Shaping a nanobody against a Streptomyces toxin

An aspartate stands out from a helix of the target, its negative charge flanked by valine and leucine side chains. The target is a RelE/ParE family toxin from a Streptomyces type II toxin-antitoxin system, and the binder is a nanobody.

Target sequence: MSDLDWSWEYEPDEAHVTTGLAVSVIAEAEQVLADLVELAAMGVDPTTTGRGPADGGVRRIDLPSGGWMYVLPIPRRRTLYVTAVMPPFHLL

Starting nanobody: QLQLVESGGGLVQAGGSMRLSCAASRNIVNLAMGWHRQAPGKQRELVAKIGRHLTFYADSVKGRFTISRDNTKNTVYLQMNSLKVEDTAVYYCAAYDSPTKKEYWGQGTQVTVSS

Predicted structure:
Amino acid sequence: MSDLDWSWEYEPDEAHVTTGLAVSVIAEAEQVLADLVELAAMGVDPTTTGRGPADGGVRRIDLPSGGWMYVLPIPRRRTLYVTAVMPPFHLL
Amino acid sequence: QLQLVESGGGLVQAGGSMRLSCAASRNIVNLAMGWHRQAPGKQRELVAKIGRHLTFYADSVKGRFTISRDNTKNTVYLQMNSLKVEDTAVYYCAAYDSPTKKEYWGQGTQVTVSS
Repeated sequence: MSDLDWSWEYEPDEAHVTTGLAVSVIAEAEQVLADLVELAAMGVDPTTTGRGPADGGVRRIDLPSGGWMYVLPIPRRRTLYVTAVMPPFHLL
Repeated sequence: QLQLVESGGGLVQAGGSMRLSCAASRNIVNLAMGWHRQAPGKQRELVAKIGRHLTFYADSVKGRFTISRDNTKNTVYLQMNSLKVEDTAVYYCAAYDSPTKKEYWGQGTQVTVSS
């Protein structure tokens, strides 16, 4: 399982998650998602990244600019589902 | 076609510090980079990885080792502090190119920590 490619996608879709966000916040989130996918390909378990329940579930992943995102890794599908992206407070 | 060259290894007393460098032959800005190590008689293990924004550390080195990158020099560093005898190993630089799914490895550099 860990040697298989992971991917990421917005849930339910890009518009629901990204509408109203600055382009810079979206770009930063997508760069962090690319990092997560690449780390998974190198053997880092995505279900243990960020903050969240020890046995799985939704993870909070901080963004460098001060925002954060909520990501649900589903190992069976080898997919990171991005359910929300939150900009830093000074960009709200 | 990516070459990685490690440097900076050697002999150090326990409690000491050492910085490893990994020079890459081309731009590394979009590569996942990292360090693995292999002690005698043991399997190679991940030490640290660095992406564009995220870092990862093995539990055995957290708080003591820091990975960093300088994209203008195509170089990744491992700063190792508070070294222990159990950190003795050959340290390998590695890179992962996600579009091609290819892994690249350096030749390794020996780190020996004496008591």

That aspartate is Asp35, with each chain numbered sequentially and no antibody scheme applied. The nanobody's CDR2 loop starts out against it, while CDR3 meets target Glu38, Ala41, Met42 and Asp5. Each variant mutates the incumbent, the best nanobody so far, and is compared with it. All structures and outcomes here are model predictions, not experimental results.

If I mutate Asn30 to His, does predicted binding go down? Result: Yes, it drops sharply. Asn30, in CDR1, only grazes target Glu38, and the variant has no reliable bound structure. So faint a contact does not explain the loss.

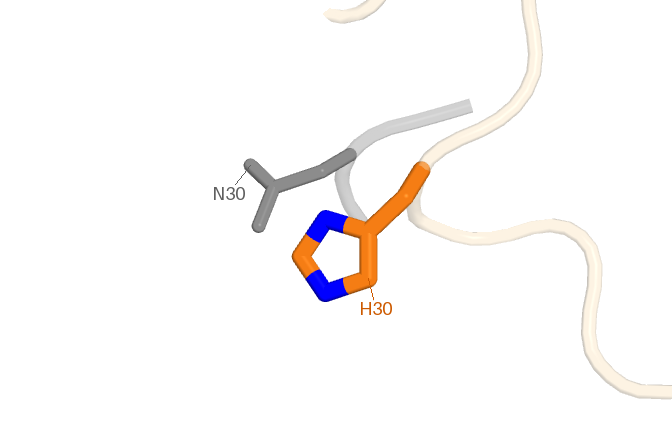
Asn30 to His, with the old side chain gray and the new one orange; target residues, blue in other close-ups, are too distant to appear. The close-ups each come from a single predicted structure, whose polar contacts are dashed; the description keeps to bonds found in a majority of the models.

Does His53 to Ser help, hurt or make no difference? Result: It hurts predicted binding badly. In CDR2, His53 hydrogen-bonds to target Gln31 and rests against Val32 and Pro64. The variant cannot be placed with confidence, perhaps because serine is too short to cover that patch and nothing compensates.

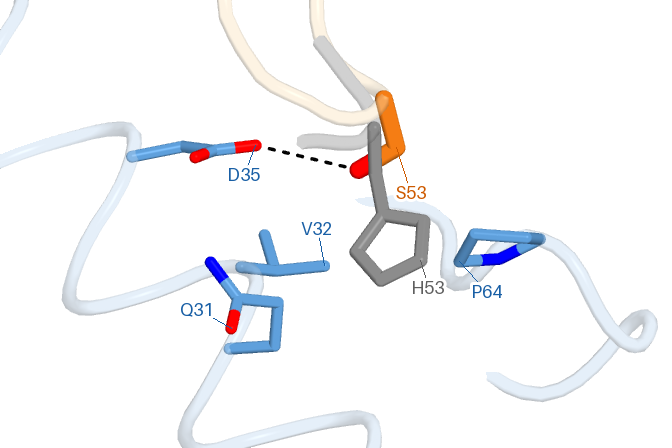
His53 to Ser, beside target Gln31, Val32, Asp35 and Pro64.

Do Arg52 to Lys, His53 to Leu and Ser98 to Ala together damage the interface? Result: No, predicted binding holds, and the incumbent stays. Position 52 loses its salt bridges to target Asp35 and Glu38, and positions 53 and 98 lose their side-chain hydrogen bonds. Leu53 lies against target Glu28, Gln31 and Val32, while binder Lys49 gains a bridge to Glu38, which may offset the losses.

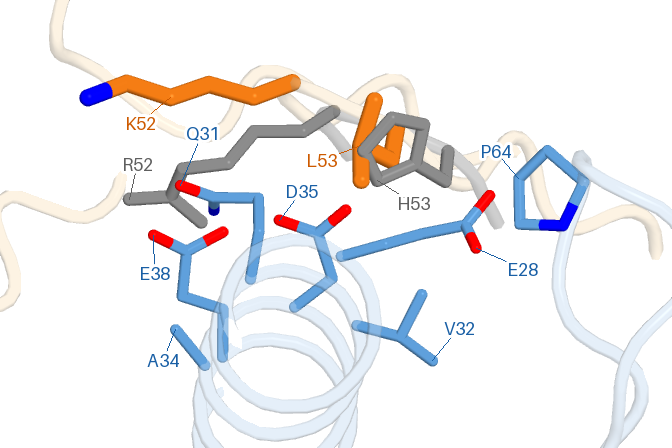
His53 to Leu and Arg52 to Lys, near target Gln31, Val32, Asp35 and Glu38.

What do Lys49 to Ile, Gly51 to Lys and His53 to Lys, all in CDR2, do to the interaction? Result: Nothing notable is predicted, so none is kept. Ile49 adds contact with target Val44, and Lys51 forms salt bridges to Asp35 and Glu38. However, Lys53 only brushes target Pro64, binder Arg52 loses its Glu38 bridge, and the loop's backbone hydrogen bonds to Asp35 disappear. Gains and losses seem to cancel.

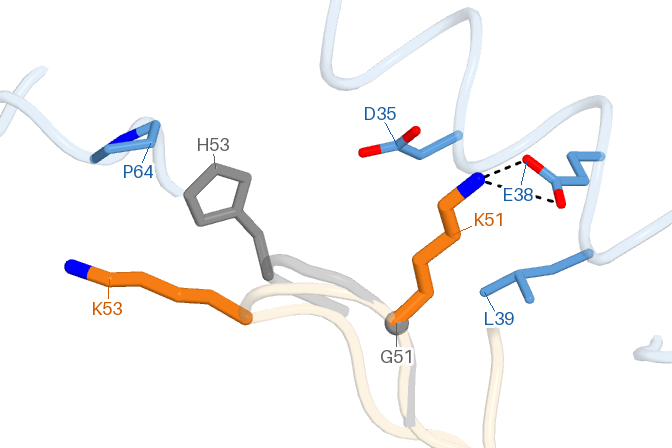
His53 to Lys and Gly51 to Lys, with the old binder laid onto the new pose, near target Asp35, Glu38, Leu39 and Pro64.

Is Gly51 to His something I'd regret ordering? Result: Probably, as predicted binding gets far worse. Gly51 sits just within reach of target Asp35, and no convincing complex emerges with histidine. A rigid ring may fit poorly where flexible lysine finds room.

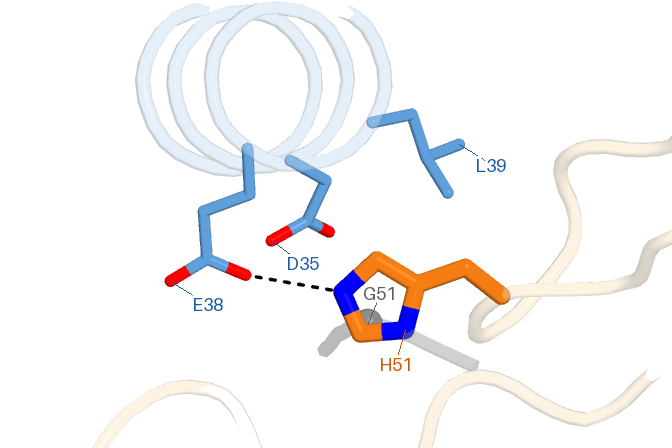
Gly51 to His, facing target Asp35, Glu38 and Leu39.

If I introduce Ser98 to Ala, does predicted binding go down? Result: No, it goes up, making this the incumbent. This CDR3 residue gives up its hydrogen bond to target Glu38 but still leans on it, and binder Lys49 shifts from target Leu39 to Val44. The hydroxyl's bond may not repay the cost of shedding water, though the contacts leave the gain unclear.

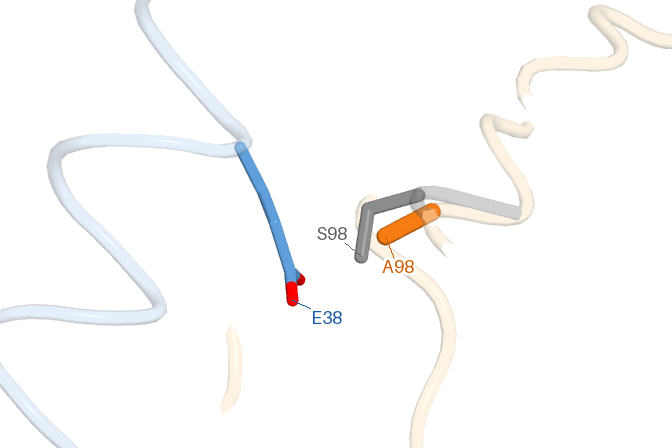
Ser98 to Ala, next to target Glu38.

How does Arg52 to Lys rate alone: helpful, harmful or neutral? Result: Very harmful to predicted binding. Arginine's broad charged group bridges target Asp35 and Glu38, and the lysine variant has no dependable pose. With His53 still next door, the loop may rely on those bridges.

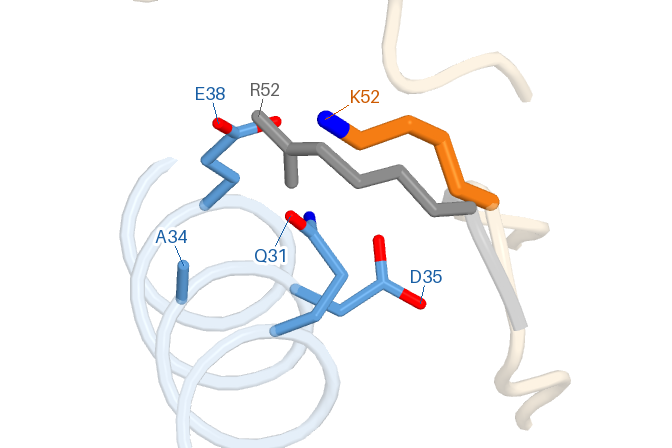
Arg52 to Lys, among target Gln31, Ala34, Asp35 and Glu38.

Can you tell me whether Ala32 to Val, Arg52 to Lys and Ala98 to Gly damage the interface? Result: Yes, binding is expected to suffer. The binder's new valine, in CDR1, meets target Glu38, but Lys52 retains only a backbone hydrogen bond to Asp35, and Gly98 scarcely reaches Glu38. Binder His53 also loses its bond to target Gln31. The lysine is a suspect, given its effect alone.

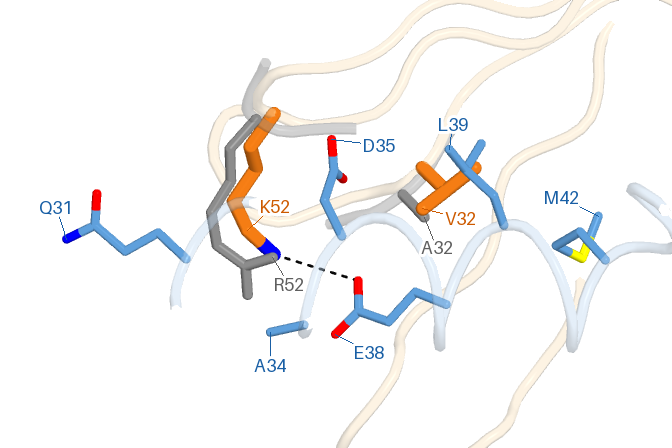
Arg52 to Lys and Ala32 to Val, near target Asp35, Glu38, Leu39 and Met42.

What does Lys101 to Met do to the interaction? Result: It greatly loosens the modelled interaction. Lys101, in CDR3, forms a salt bridge with Asp5 in a target loop. Methionine has similar length but no charge, and the variant finds no trustworthy placement, suggesting that this bridge is an anchor.

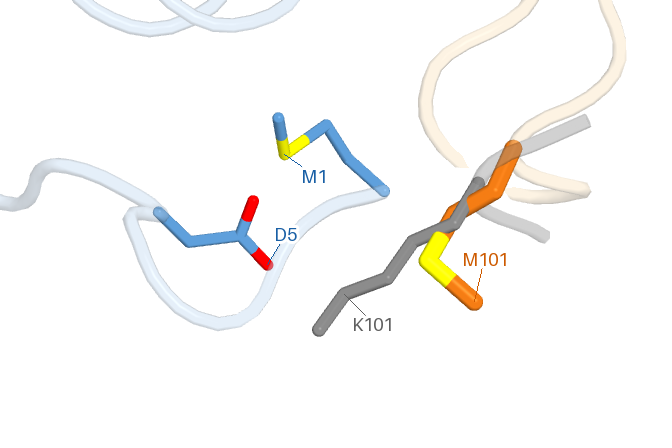
Lys101 to Met, beside target Met1 and Asp5.

Would I regret ordering Lys49 to Tyr? Result: Not really; predicted binding is about unchanged, and the incumbent stays. Lysine touches target Met42 and Val44, whereas tyrosine spreads over Asp35, Glu38, Leu39 and Met42 and hydrogen-bonds to Glu38. Binder Tyr96 meanwhile loses target Ala41. The wider contact brings no evident benefit.

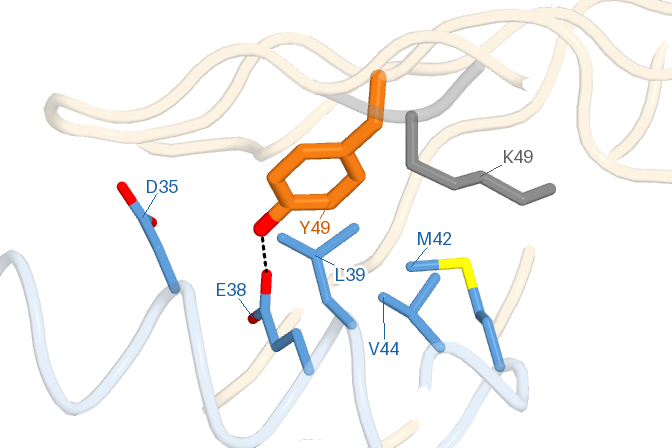
Lys49 to Tyr, with target Asp35, Glu38, Leu39, Met42 and Val44.

If I introduce Arg52 to Lys, His53 to Leu and Glu103 to His, does predicted binding go down? Result: No, it rises, and all three join Ala98 in the incumbent. Lys52 trades the salt bridges for a hydrogen bond to target Gln31, and Leu53 covers Gln31, Val32 and Pro64. His103, in CDR3, only skims target Ala41 and Met42, but removes a negative charge near an acidic surface. Nonpolar packing and reduced repulsion may both contribute, though no single mutation can take the credit.

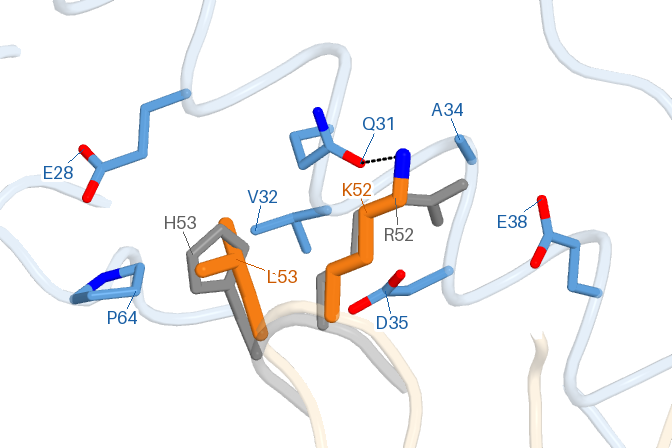
His53 to Leu and Arg52 to Lys, facing target Gln31, Val32, Asp35 and Pro64.

Does Tyr96 to Asp help, hurt or leave things level? Result: It hurts predicted binding severely. This CDR3 ring lies across target Glu38, Ala41 and Met42. Aspartate removes that surface and brings like charges together, which probably explains why no credible complex is found.

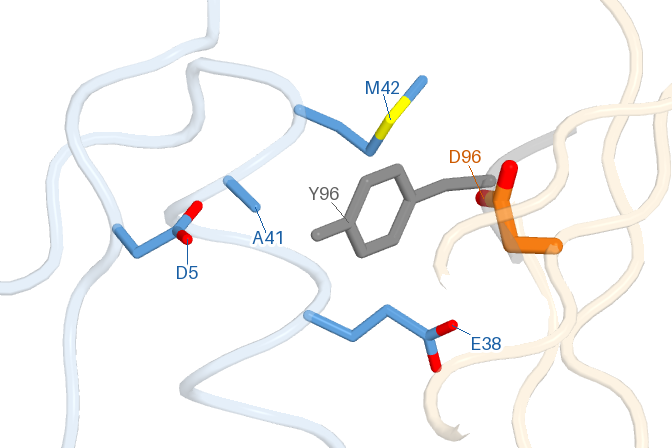
Tyr96 to Asp, near target Asp5, Glu38, Ala41 and Met42.

Would Leu54 to His damage the interface? Result: Yes, binding is predicted to suffer greatly. Histidine keeps this CDR2 position's contacts with target Val32, Asp35 and Leu36, even adding a hydrogen bond to Asp35, while binder Leu53 loses target Pro64. Burying a polar ring against valine and leucine likely costs more than the bond returns.

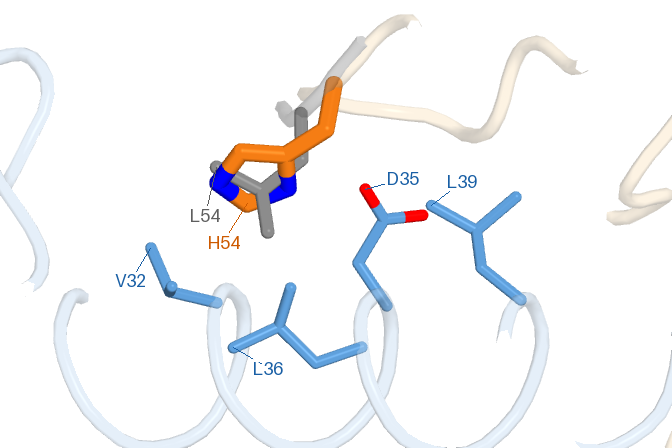
Leu54 to His, against target Val32, Asp35, Leu36 and Leu39.

What does Ala32 to Tyr do to the interaction? Result: Nothing notable; the modelled interaction holds, and alanine stays. Alanine hardly reaches the target helix, while tyrosine hydrogen-bonds to its Asp35 and presses on Glu38 and Leu39. There appears to be room for a ring, but little reward.

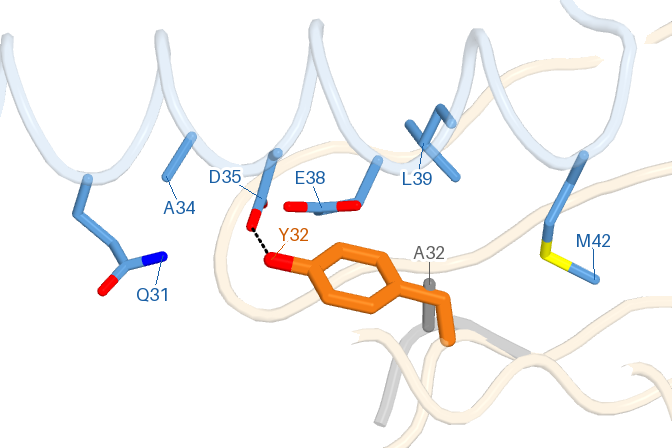
Ala32 to Tyr, alongside target Asp35, Glu38, Leu39 and Met42.

Is Gly51 to Ala a mutation I'd regret ordering? Result: No, it improves predicted binding and enters the incumbent. Glycine's glancing contacts with target Asp35 and Leu39 become close packing, and binder Lys49 and Leu54 also settle onto Leu39. The methyl group plausibly fills a small gap and steadies the loop.

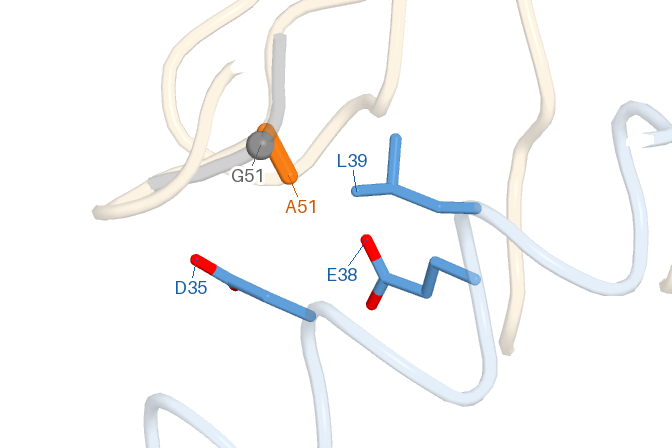
Gly51 to Ala, facing target Asp35, Glu38 and Leu39.

If I mutate Ala51 to Arg, does predicted binding go down? Result: Yes, steeply. Alanine's fit against target Asp35 and Leu39 gives way to an uncertain pose. Arginine's charge suits the nearby acids, but its broad tip may crowd the site. Lysine's earlier tolerance comes with a slimmer tip and other mutations.

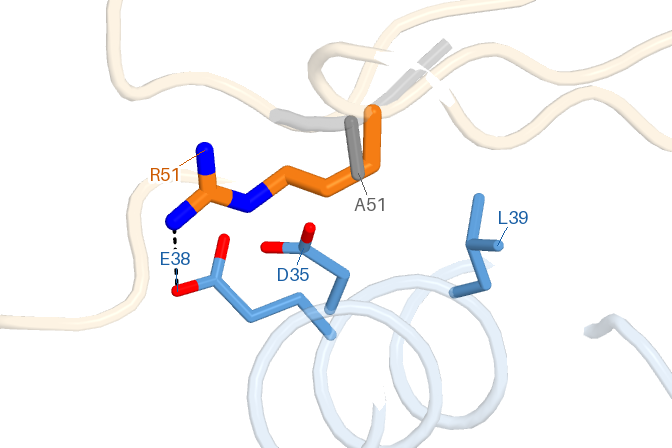
Ala51 to Arg, facing target Asp35, Glu38 and Leu39.

How does His103 to Asn rate: helpful, harmful or neutral? Result: Neutral for predicted binding, so the incumbent stands. Histidine grazes target Ala41, and asparagine grazes Ala41 and Met42. This peripheral position does not seem to need the ring.

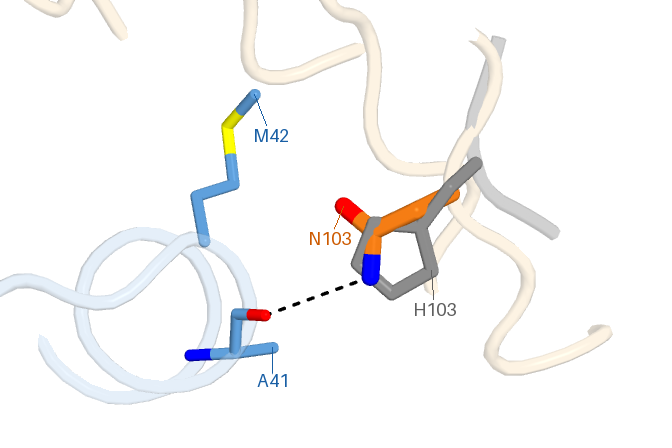
His103 to Asn, beside target Ala41 and Met42.

The best design overall carries Gly51 to Ala, Arg52 to Lys, His53 to Leu, Ser98 to Ala and Glu103 to His. It is predicted to bind far better than the start, with a confidently modelled interface.

Final nanobody: QLQLVESGGGLVQAGGSMRLSCAASRNIVNLAMGWHRQAPGKQRELVAKIAKLLTFYADSVKGRFTISRDNTKNTVYLQMNSLKVEDTAVYYCAAYDAPTKKHYWGQGTQVTVSS

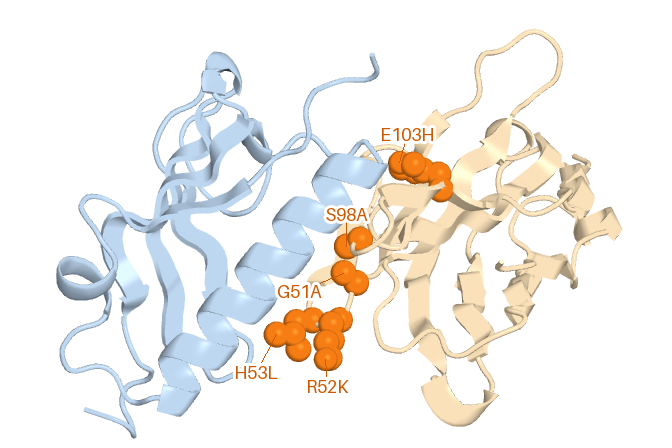
The whole final complex, with the target pale blue, the binder pale orange and side chains that differ from the start as orange spheres.

What does this target want from a binder? The predictions favor a CDR2 loop whose backbone at positions 52 to 54 hydrogen-bonds to target Asp35, surrounded by nonpolar side chains: a small alanine at 51 against target Leu39, and leucines at 53 and 54 over target Val32, Leu36 and Pro64. In CDR3, they favor tyrosine at 96 across target Ala41 and Met42, alanine at 98 beside Glu38, and a positive charge at 101 for Asp5. Lysine at 52 fares well only in variants that also carry Leu53.

On the binder, the predictions argue against histidine at 30 or 54, histidine or arginine at 51, serine at 53, an acid at 96 and loss of the charge at 101. Positions 32, 49 and 103 are more forgiving, but extra hydrogen bonds to the acidic helix do not by themselves improve predicted binding.